Designing a minibinder against a ThsB TIR-like domain

How does a small protein hold on to a surface where an exposed strand, hydrophobic side chains and charged groups lie close together? It has to displace water from the hydrophobic parts while finding partners for any polar groups it covers. Our target is a Thoeris protein ThsB TIR-like domain-containing protein from Gammaproteobacteria.

The target sequence: MKRIFISHNHRDSKTINLIKSIYCNPNHNLNFANKSLAAPIFNDHQHINRRPPTDSASKPVKQEISRLLNESDKLLVLIGPDTHSSLWVQWEINAFTSKHSSSNILMMRIPDNQTAGAPANARHLSIHNWDLKLLTQWVK

The starting binder, 63 residues long: MTKEERLRKEAQENLENLIAFAKLIGLKILSTKKVYGENYAIALLEAIDKDGQKYMMIMPVYD

The predicted pose of the binder on its target:
Amino acid sequence: MKRIFISHNHRDSKTINLIKSIYCNPNHNLNFANKSLAAPIFNDHQHINRRPPTDSASKPVKQEISRLLNESDKLLVLIGPDTHSSLWVQWEINAFTSKHSSSNILMMRIPDNQTAGAPANARHLSIHNWDLKLLTQWVK
Amino acid sequence: MTKEERLRKEAQENLENLIAFAKLIGLKILSTKKVYGENYAIALLEAIDKDGQKYMMIMPVYD
């Protein structure tokens, strides 16, 4: 099973939670009260209420995100309208590529967005419009 | 608001959000369900795409 870190702008968190709710196997056990649906994912909402990645006060946050990225096999970057300017998304991409190949990164626009651009440090990577089949195949 | 009232309200809101999202991403909704426990509620939606692939959307809320 692949462990996937999701990097996203905090303004997209509702959409991210909806995406995380999707399962491809309809025969999964429906008793989820005690089941984790994903590895712990840092809430980007906290990043915006906190200092940028370059601030020394962000060191504990960077350590926690680094721990989560080290436990992950792949990085999903979900692209909303403001993701291109998110310093935390840019930092997370750099942190992931320091340990993993960029071939394990998928950049995908959230549904209902066909125009949003890549983060500054990832313009060399392809952005895909929302495509549930592509996502389902990539997470395998 | 009681714990039970909060869980029922949140599960209904979650289900409404799942329905809207399934429609937004082009899935046909096959069924919906809510499951309640003492300290949790779960919204569930079963859907299918145009190629016949089935999906479950599952959104819990905990006390």

All structures and outcomes here are computed predictions, untested by experiment.

The binder's third strand pairs with the target's backbone at S21 and Y23, while its helix lies against target L18, I19, P111, D112 and W130. Every substitution is in the binder. Each mutant is made from, and compared with, the template, meaning the best design so far, and only an improvement is carried forward.

Consider D51->F, Y55->Q, I58->Q and P60->H. Loop residue D51 forms a salt bridge with target K133. On the third strand, Y55 rests against target I22, C24 and L132, I58 meets target S21 and Y23, and P60 has no lasting contact. Does this mutant raise, lower or preserve binding?

Prediction: It lowers it greatly. No reliable complex emerges. Losing both a charge pair and hydrophobic packing could explain this, but no single substitution can be blamed.

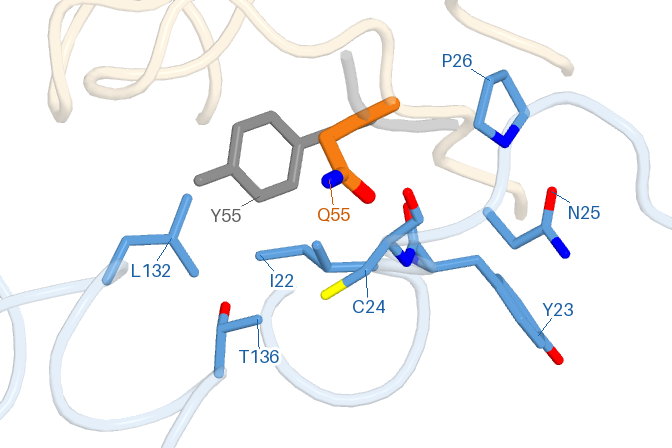
Y55->Q on the template's pose near target I22, C24 and L132, with the old side chain gray, the new one orange and target residues blue. The close-ups each come from a single predicted structure, whose polar contacts are dashed; a bond that most other predictions lack is treated as absent in the text.

Third-strand M59 lies against target N17 and L18. Is the effect of M59->L on affinity positive, negative or null?

Prediction: Positive. Leucine sits against target S21 instead, where a compact, less flexible hydrophobic side chain may settle more easily. M59->L enters the template.

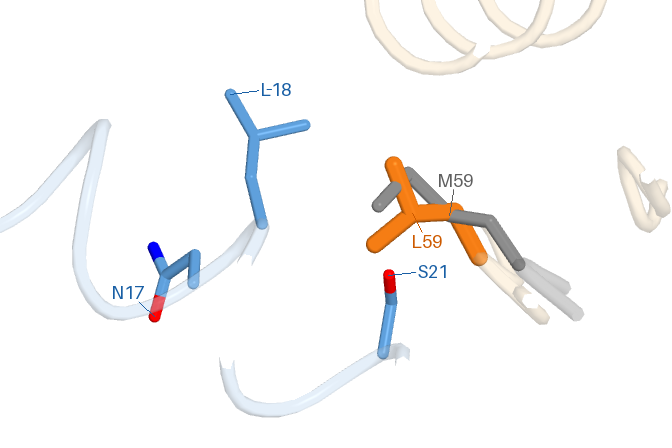
M59->L beside target N17, L18 and S21.

Comment on whether L24->W, I25->Y, I42->V and L59->I together favour binding. In the helix, L24 touches target P111 and D112, and I25 touches target P111 and W130. Second-strand I42 has no regular partner, and L59 meets target S21.

Prediction: They strongly disfavour it. The binder's placement becomes uncertain. The new aromatic rings may crowd the helix's contact face, though this mutant cannot separate the causes.

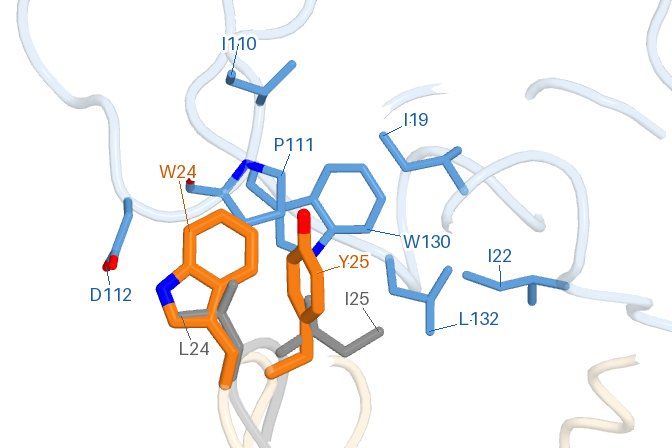
I25->Y and L24->W on the template's pose near target P111, D112 and W130.

V35, on the first strand, makes no consistent contact with the target. How would you rate V35->W for affinity: positive, negative or null?

Prediction: Negative, most likely. Tryptophan reaches target F32, and binder Y55 regains contact with target C24. These added contacts do not explain the decline.

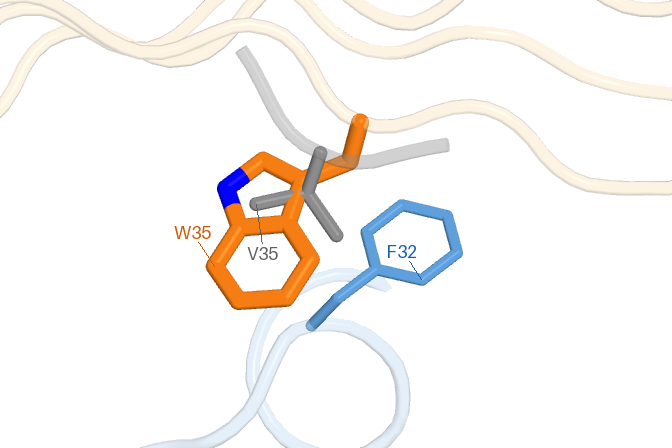
V35->W beside target F32.

Helix residue I25 leans on target P111 and W130. So, I25->V: good idea or bad idea for binding?

Prediction: Bad idea; modelled binding drops sharply. Valine touches the same target residues, yet it is a carbon shorter and perhaps fills the space less completely.

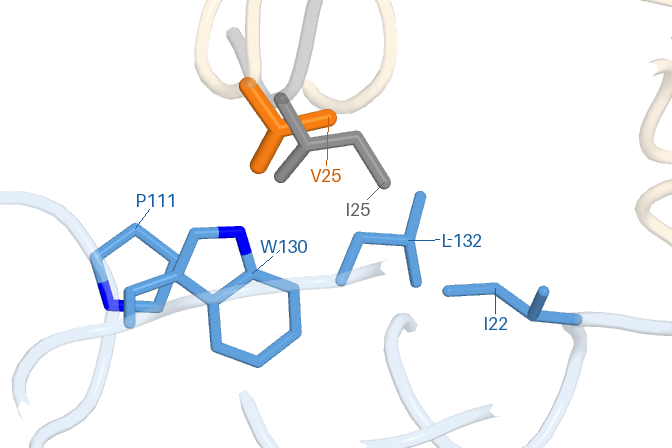
I25->V among target I22, P111, W130 and L132.

Third-strand M57 rests on target I22. A basic question: what does M57->Y do to affinity?

Prediction: It reduces it severely. There is no dependable binding arrangement. A rigid ring probably fits poorly where flexible methionine can bend to the surface.

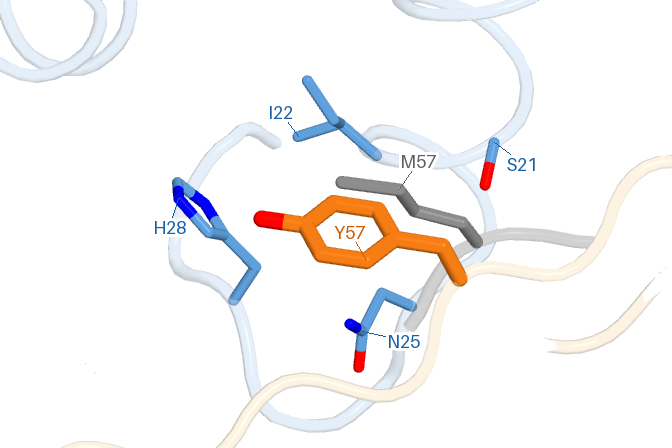
M57->Y near target S21, I22, N25 and H28.

Consider F21->L, I25->N, Y55->V and M56->K. Helix residue F21 covers target L18, I19 and P111, and I25 meets target P111 and W130. Y55 touches target I22 and L132, while M56 pairs backbone to backbone with target Y23. Is binding raised, lowered or preserved?

Prediction: Lowered, by a lot. The binder finds no clear position, plausibly because several hydrophobic side chains shrink or turn polar at once.

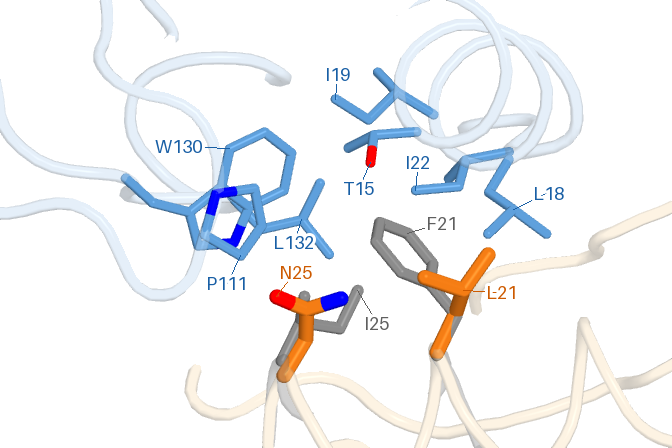
F21->L and I25->N on the template's pose near target L18, I19, P111 and W130.

Now take I25->Y alone, replacing the isoleucine against target P111 and W130. Is its effect on affinity positive, negative or null?

Prediction: Strongly negative. Tyrosine by itself is enough to leave the complex undefined. With smaller valine also faring badly, this site seems to need a close match in size and shape.

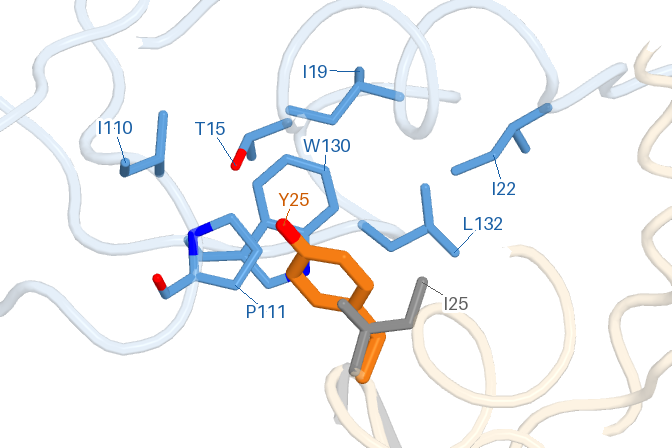
I25->Y on the template's pose near target I22, P111 and W130.

Would L18->F, D51->I, I58->E and Y62->R favour or disfavour binding? The binder's helical L18 grazes target L18 and S21, D51 pairs with target K133, and I58 meets target S21 and Y23. Third-strand Y62 has no settled contact.

Prediction: They disfavour it heavily. No trustworthy arrangement remains. Removing the carboxylate by target K133 and placing a charge by target Y23 are both possible causes.

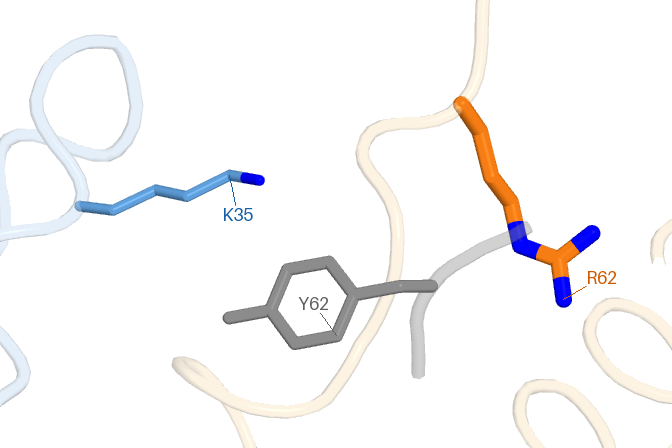
Y62->R on the template's pose near target K35.

Rate L18->T, M56->W, M57->G and Y62->W for affinity. Binder L18 brushes target L18 and S21, M56 bonds to the backbone of target Y23, M57 touches target I22, and Y62 lacks a steady partner. Positive, negative or null?

Prediction: Very negative, most likely. The binder cannot be placed reliably. Glycine removes a packing side chain and tends to destabilize strands, which may contribute.

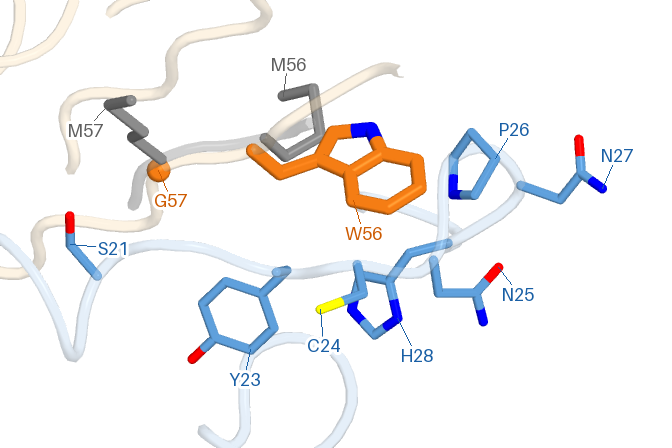
M56->W and M57->G on the template's pose near target S21, Y23 and N25.

How about L24->Q, S31->K, Y40->E and L44->K: good idea or bad? L24 lies against target P111 and D112, while the others, on the first and second strands, make no sustained target contact.

Prediction: Good idea; expected affinity rises. Q24 keeps that packing and adds a hydrogen bond to target D112. Binder K54 gains a backbone hydrogen bond with target N25, and Y55 again touches target C24. An amide plausibly suits a neighbouring carboxylate better than leucine does, but the credit belongs to the group. All four substitutions enter the template.

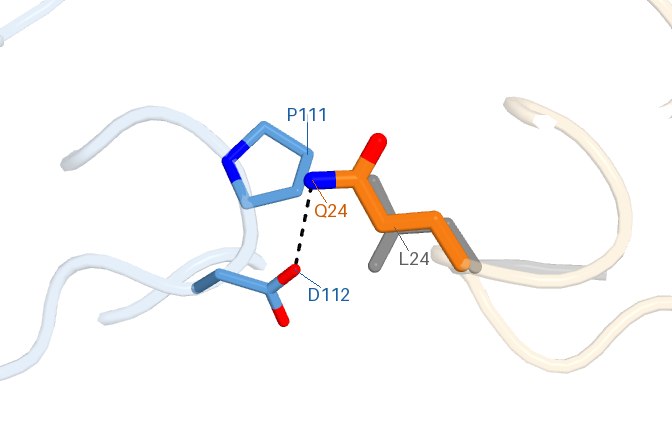
L24->Q beside target P111 and D112.

Binder L59 sits against target S21. Forgive a simple question, but what does L59->F do to affinity?

Prediction: It reduces it. Phenylalanine meets target N17 and L18 instead, as methionine does in the starting design. Both fare worse than leucine, suggesting that its compact fit by target S21 is preferable.

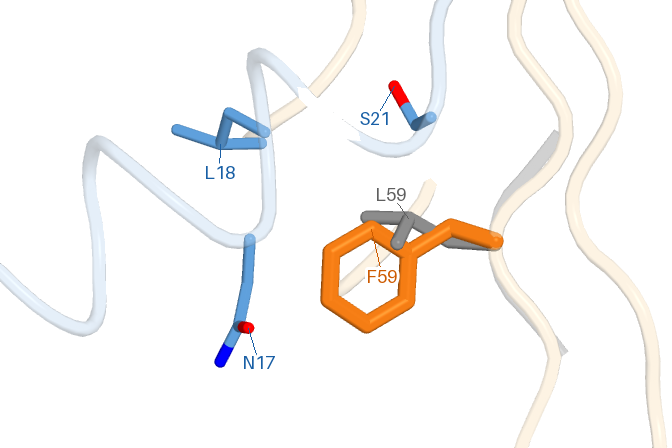
L59->F beside target N17, L18 and S21.

Consider D49->L, on the second strand, where aspartate forms a salt bridge with target K133. Does it raise, lower or preserve binding?

Prediction: It lowers it steeply. No convincing complex forms. Leucine cannot pair with a positive charge, and binder D51 apparently does not make up the difference.

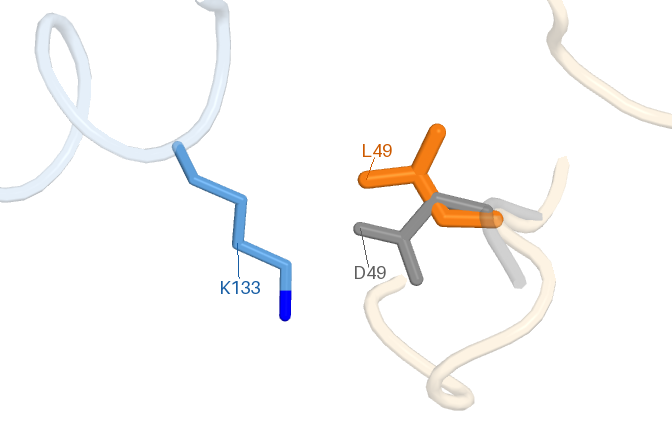
D49->L on the template's pose near target K133.

Binder I58 shares a backbone hydrogen bond with target S21 and lays its side chain on target Y23. Is the effect of I58->T on affinity positive, negative or null?

Prediction: Negative. The backbone bond survives, but contact with target Y23 is lost. Threonine suits a strand, yet is probably too small and polar to cover that ring.

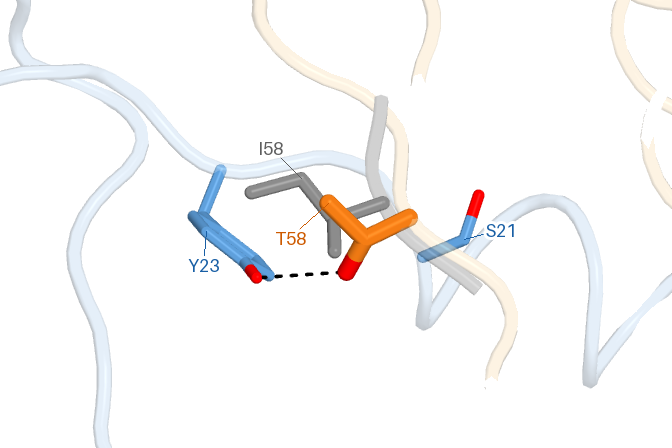
I58->T beside target S21 and Y23.

In the present template, F21 nestles among target L18, I19, I22 and P111. Would you say F21->M favours or disfavours binding?

Prediction: It strongly disfavours it. The binding geometry becomes uncertain. Methionine is hydrophobic too, so the broad, rigid shape of the ring seems to matter.

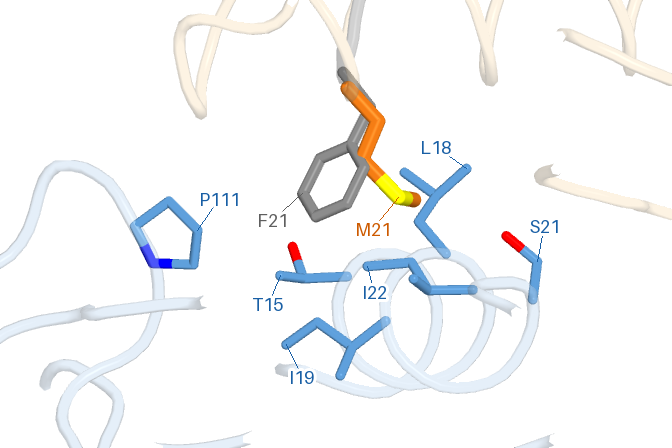
F21->M on the template's pose near target L18, I19, I22 and P111.

Rate N17->K, D51->A, Y55->K and M56->F. The binder's helical N17 skims target L18, D51 pairs with target K133, Y55 covers target I22, C24 and L132, and M56 bonds to the backbone of target Y23. Positive, negative or null for affinity?

Prediction: Sharply negative, most likely. The binder has no well-defined seat. A lost salt bridge and a lysine facing hydrophobic residues could each be responsible.

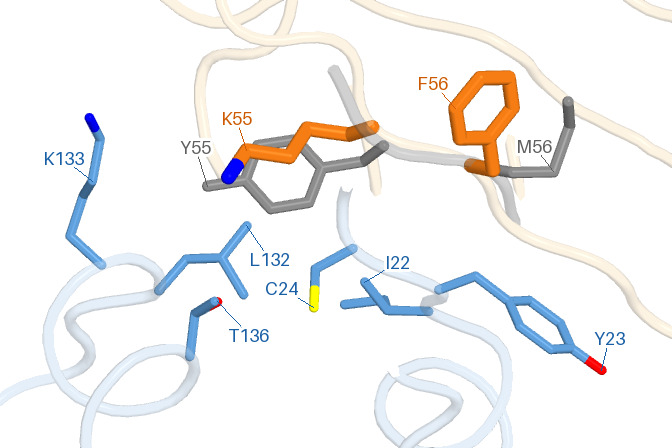
Y55->K and M56->F on the template's pose near target I22, Y23, C24 and L132.

Third-strand Q53 now only brushes target C24 and N25. So is Q53->H a good idea or a bad one?

Prediction: Bad idea; computed binding drops. Histidine keeps no regular contact with the target. Perhaps glutamine's flexible reach makes even its light touch useful.

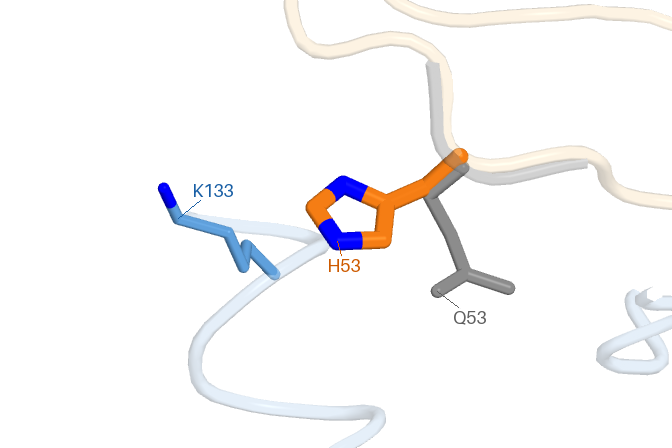
Q53->H near target K133, with the template laid onto the mutant's pose.

Put simply, what do Q24->V, D49->A, M56->L and M57->E do to affinity? Q24 touches target P111 and hydrogen-bonds to target D112, D49 pairs with target K133, M56 holds the backbone of target Y23, and M57 rests on target I22.

Prediction: They reduce it greatly. No credible placement results. Polar partners disappear while a charge arrives beside hydrophobic target I22, and either might be costly.

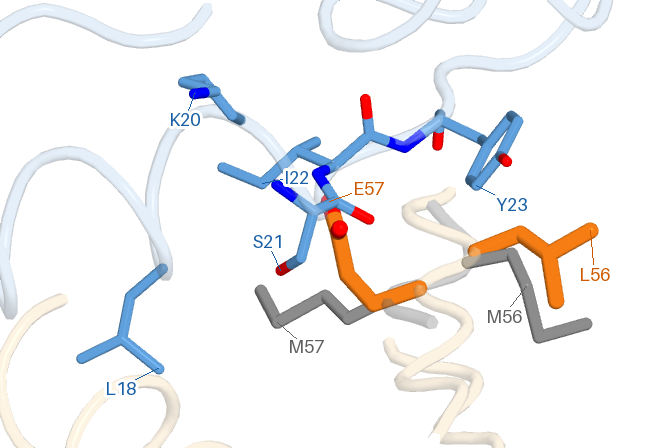
M57->E and M56->L on the template's pose near target S21, I22 and Y23.

Consider N17->E, L27->F, M56->H and I58->L. Binder N17 grazes target L18, and loop residue L27 touches target L132. M56 and I58 pair with the target backbone at Y23 and S21, with I58 also resting on target Y23. Is binding raised, lowered or preserved?

Prediction: Lowered, and by a wide margin. The complex is poorly defined. Crowding at target L132 or a disturbed pairing strand might explain it, but neither is tested alone.

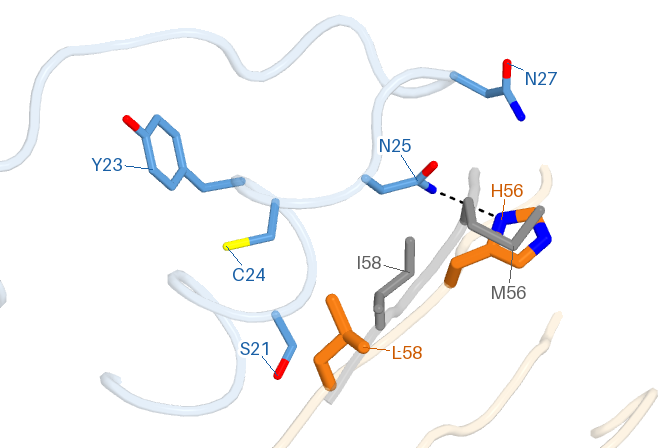
M56->H and I58->L near target S21, Y23 and N25.

The best design overall carries M59->L, L24->Q, S31->K, Y40->E and L44->K, and is predicted to bind better than the start, with a confidently modelled interface.

Its sequence: MTKEERLRKEAQENLENLIAFAKQIGLKILKTKKVYGENEAIAKLEAIDKDGQKYMMILPVYD

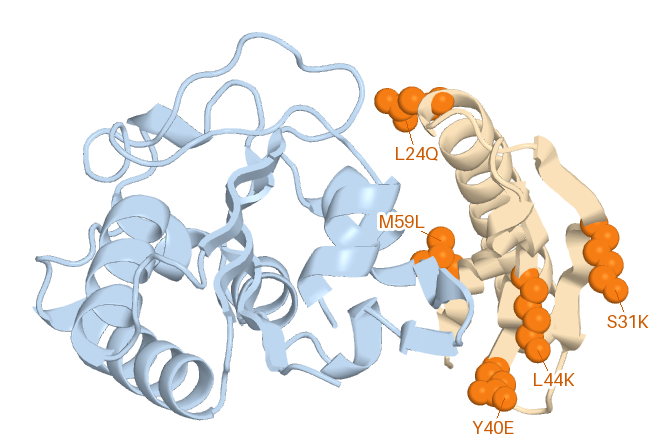
The whole final complex, with the target pale blue, the binder pale orange and side chains that differ from the start as orange spheres.

What, then, does this target want? The predictions favour a binder strand whose backbone at K54, M56 and I58 pairs with target N25, Y23 and S21. Its side chains supply packing: Y55 against target I22, C24 and L132, flexible M57 against target I22, hydrophobic I58 against target Y23, and compact L59 against target S21. On the helix they favour aromatic F21 in the patch around target L18 and I19, and isoleucine at 25 against target P111 and W130, with loop residue L27 covering target L132.

Around that core, the favoured design offers acidic D49 and D51 to target K133 and the amide of Q24 to target D112, although of these only D49 is tested alone. The predictions argue against shrinking or enlarging binder I25, trading the ring of F21 for a flexible chain, placing rings at 57 or 59, making 58 polar, or removing the charge at 49. Tryptophan at 35 and histidine at 53 are also disfavoured, so even positions at the margin call for care.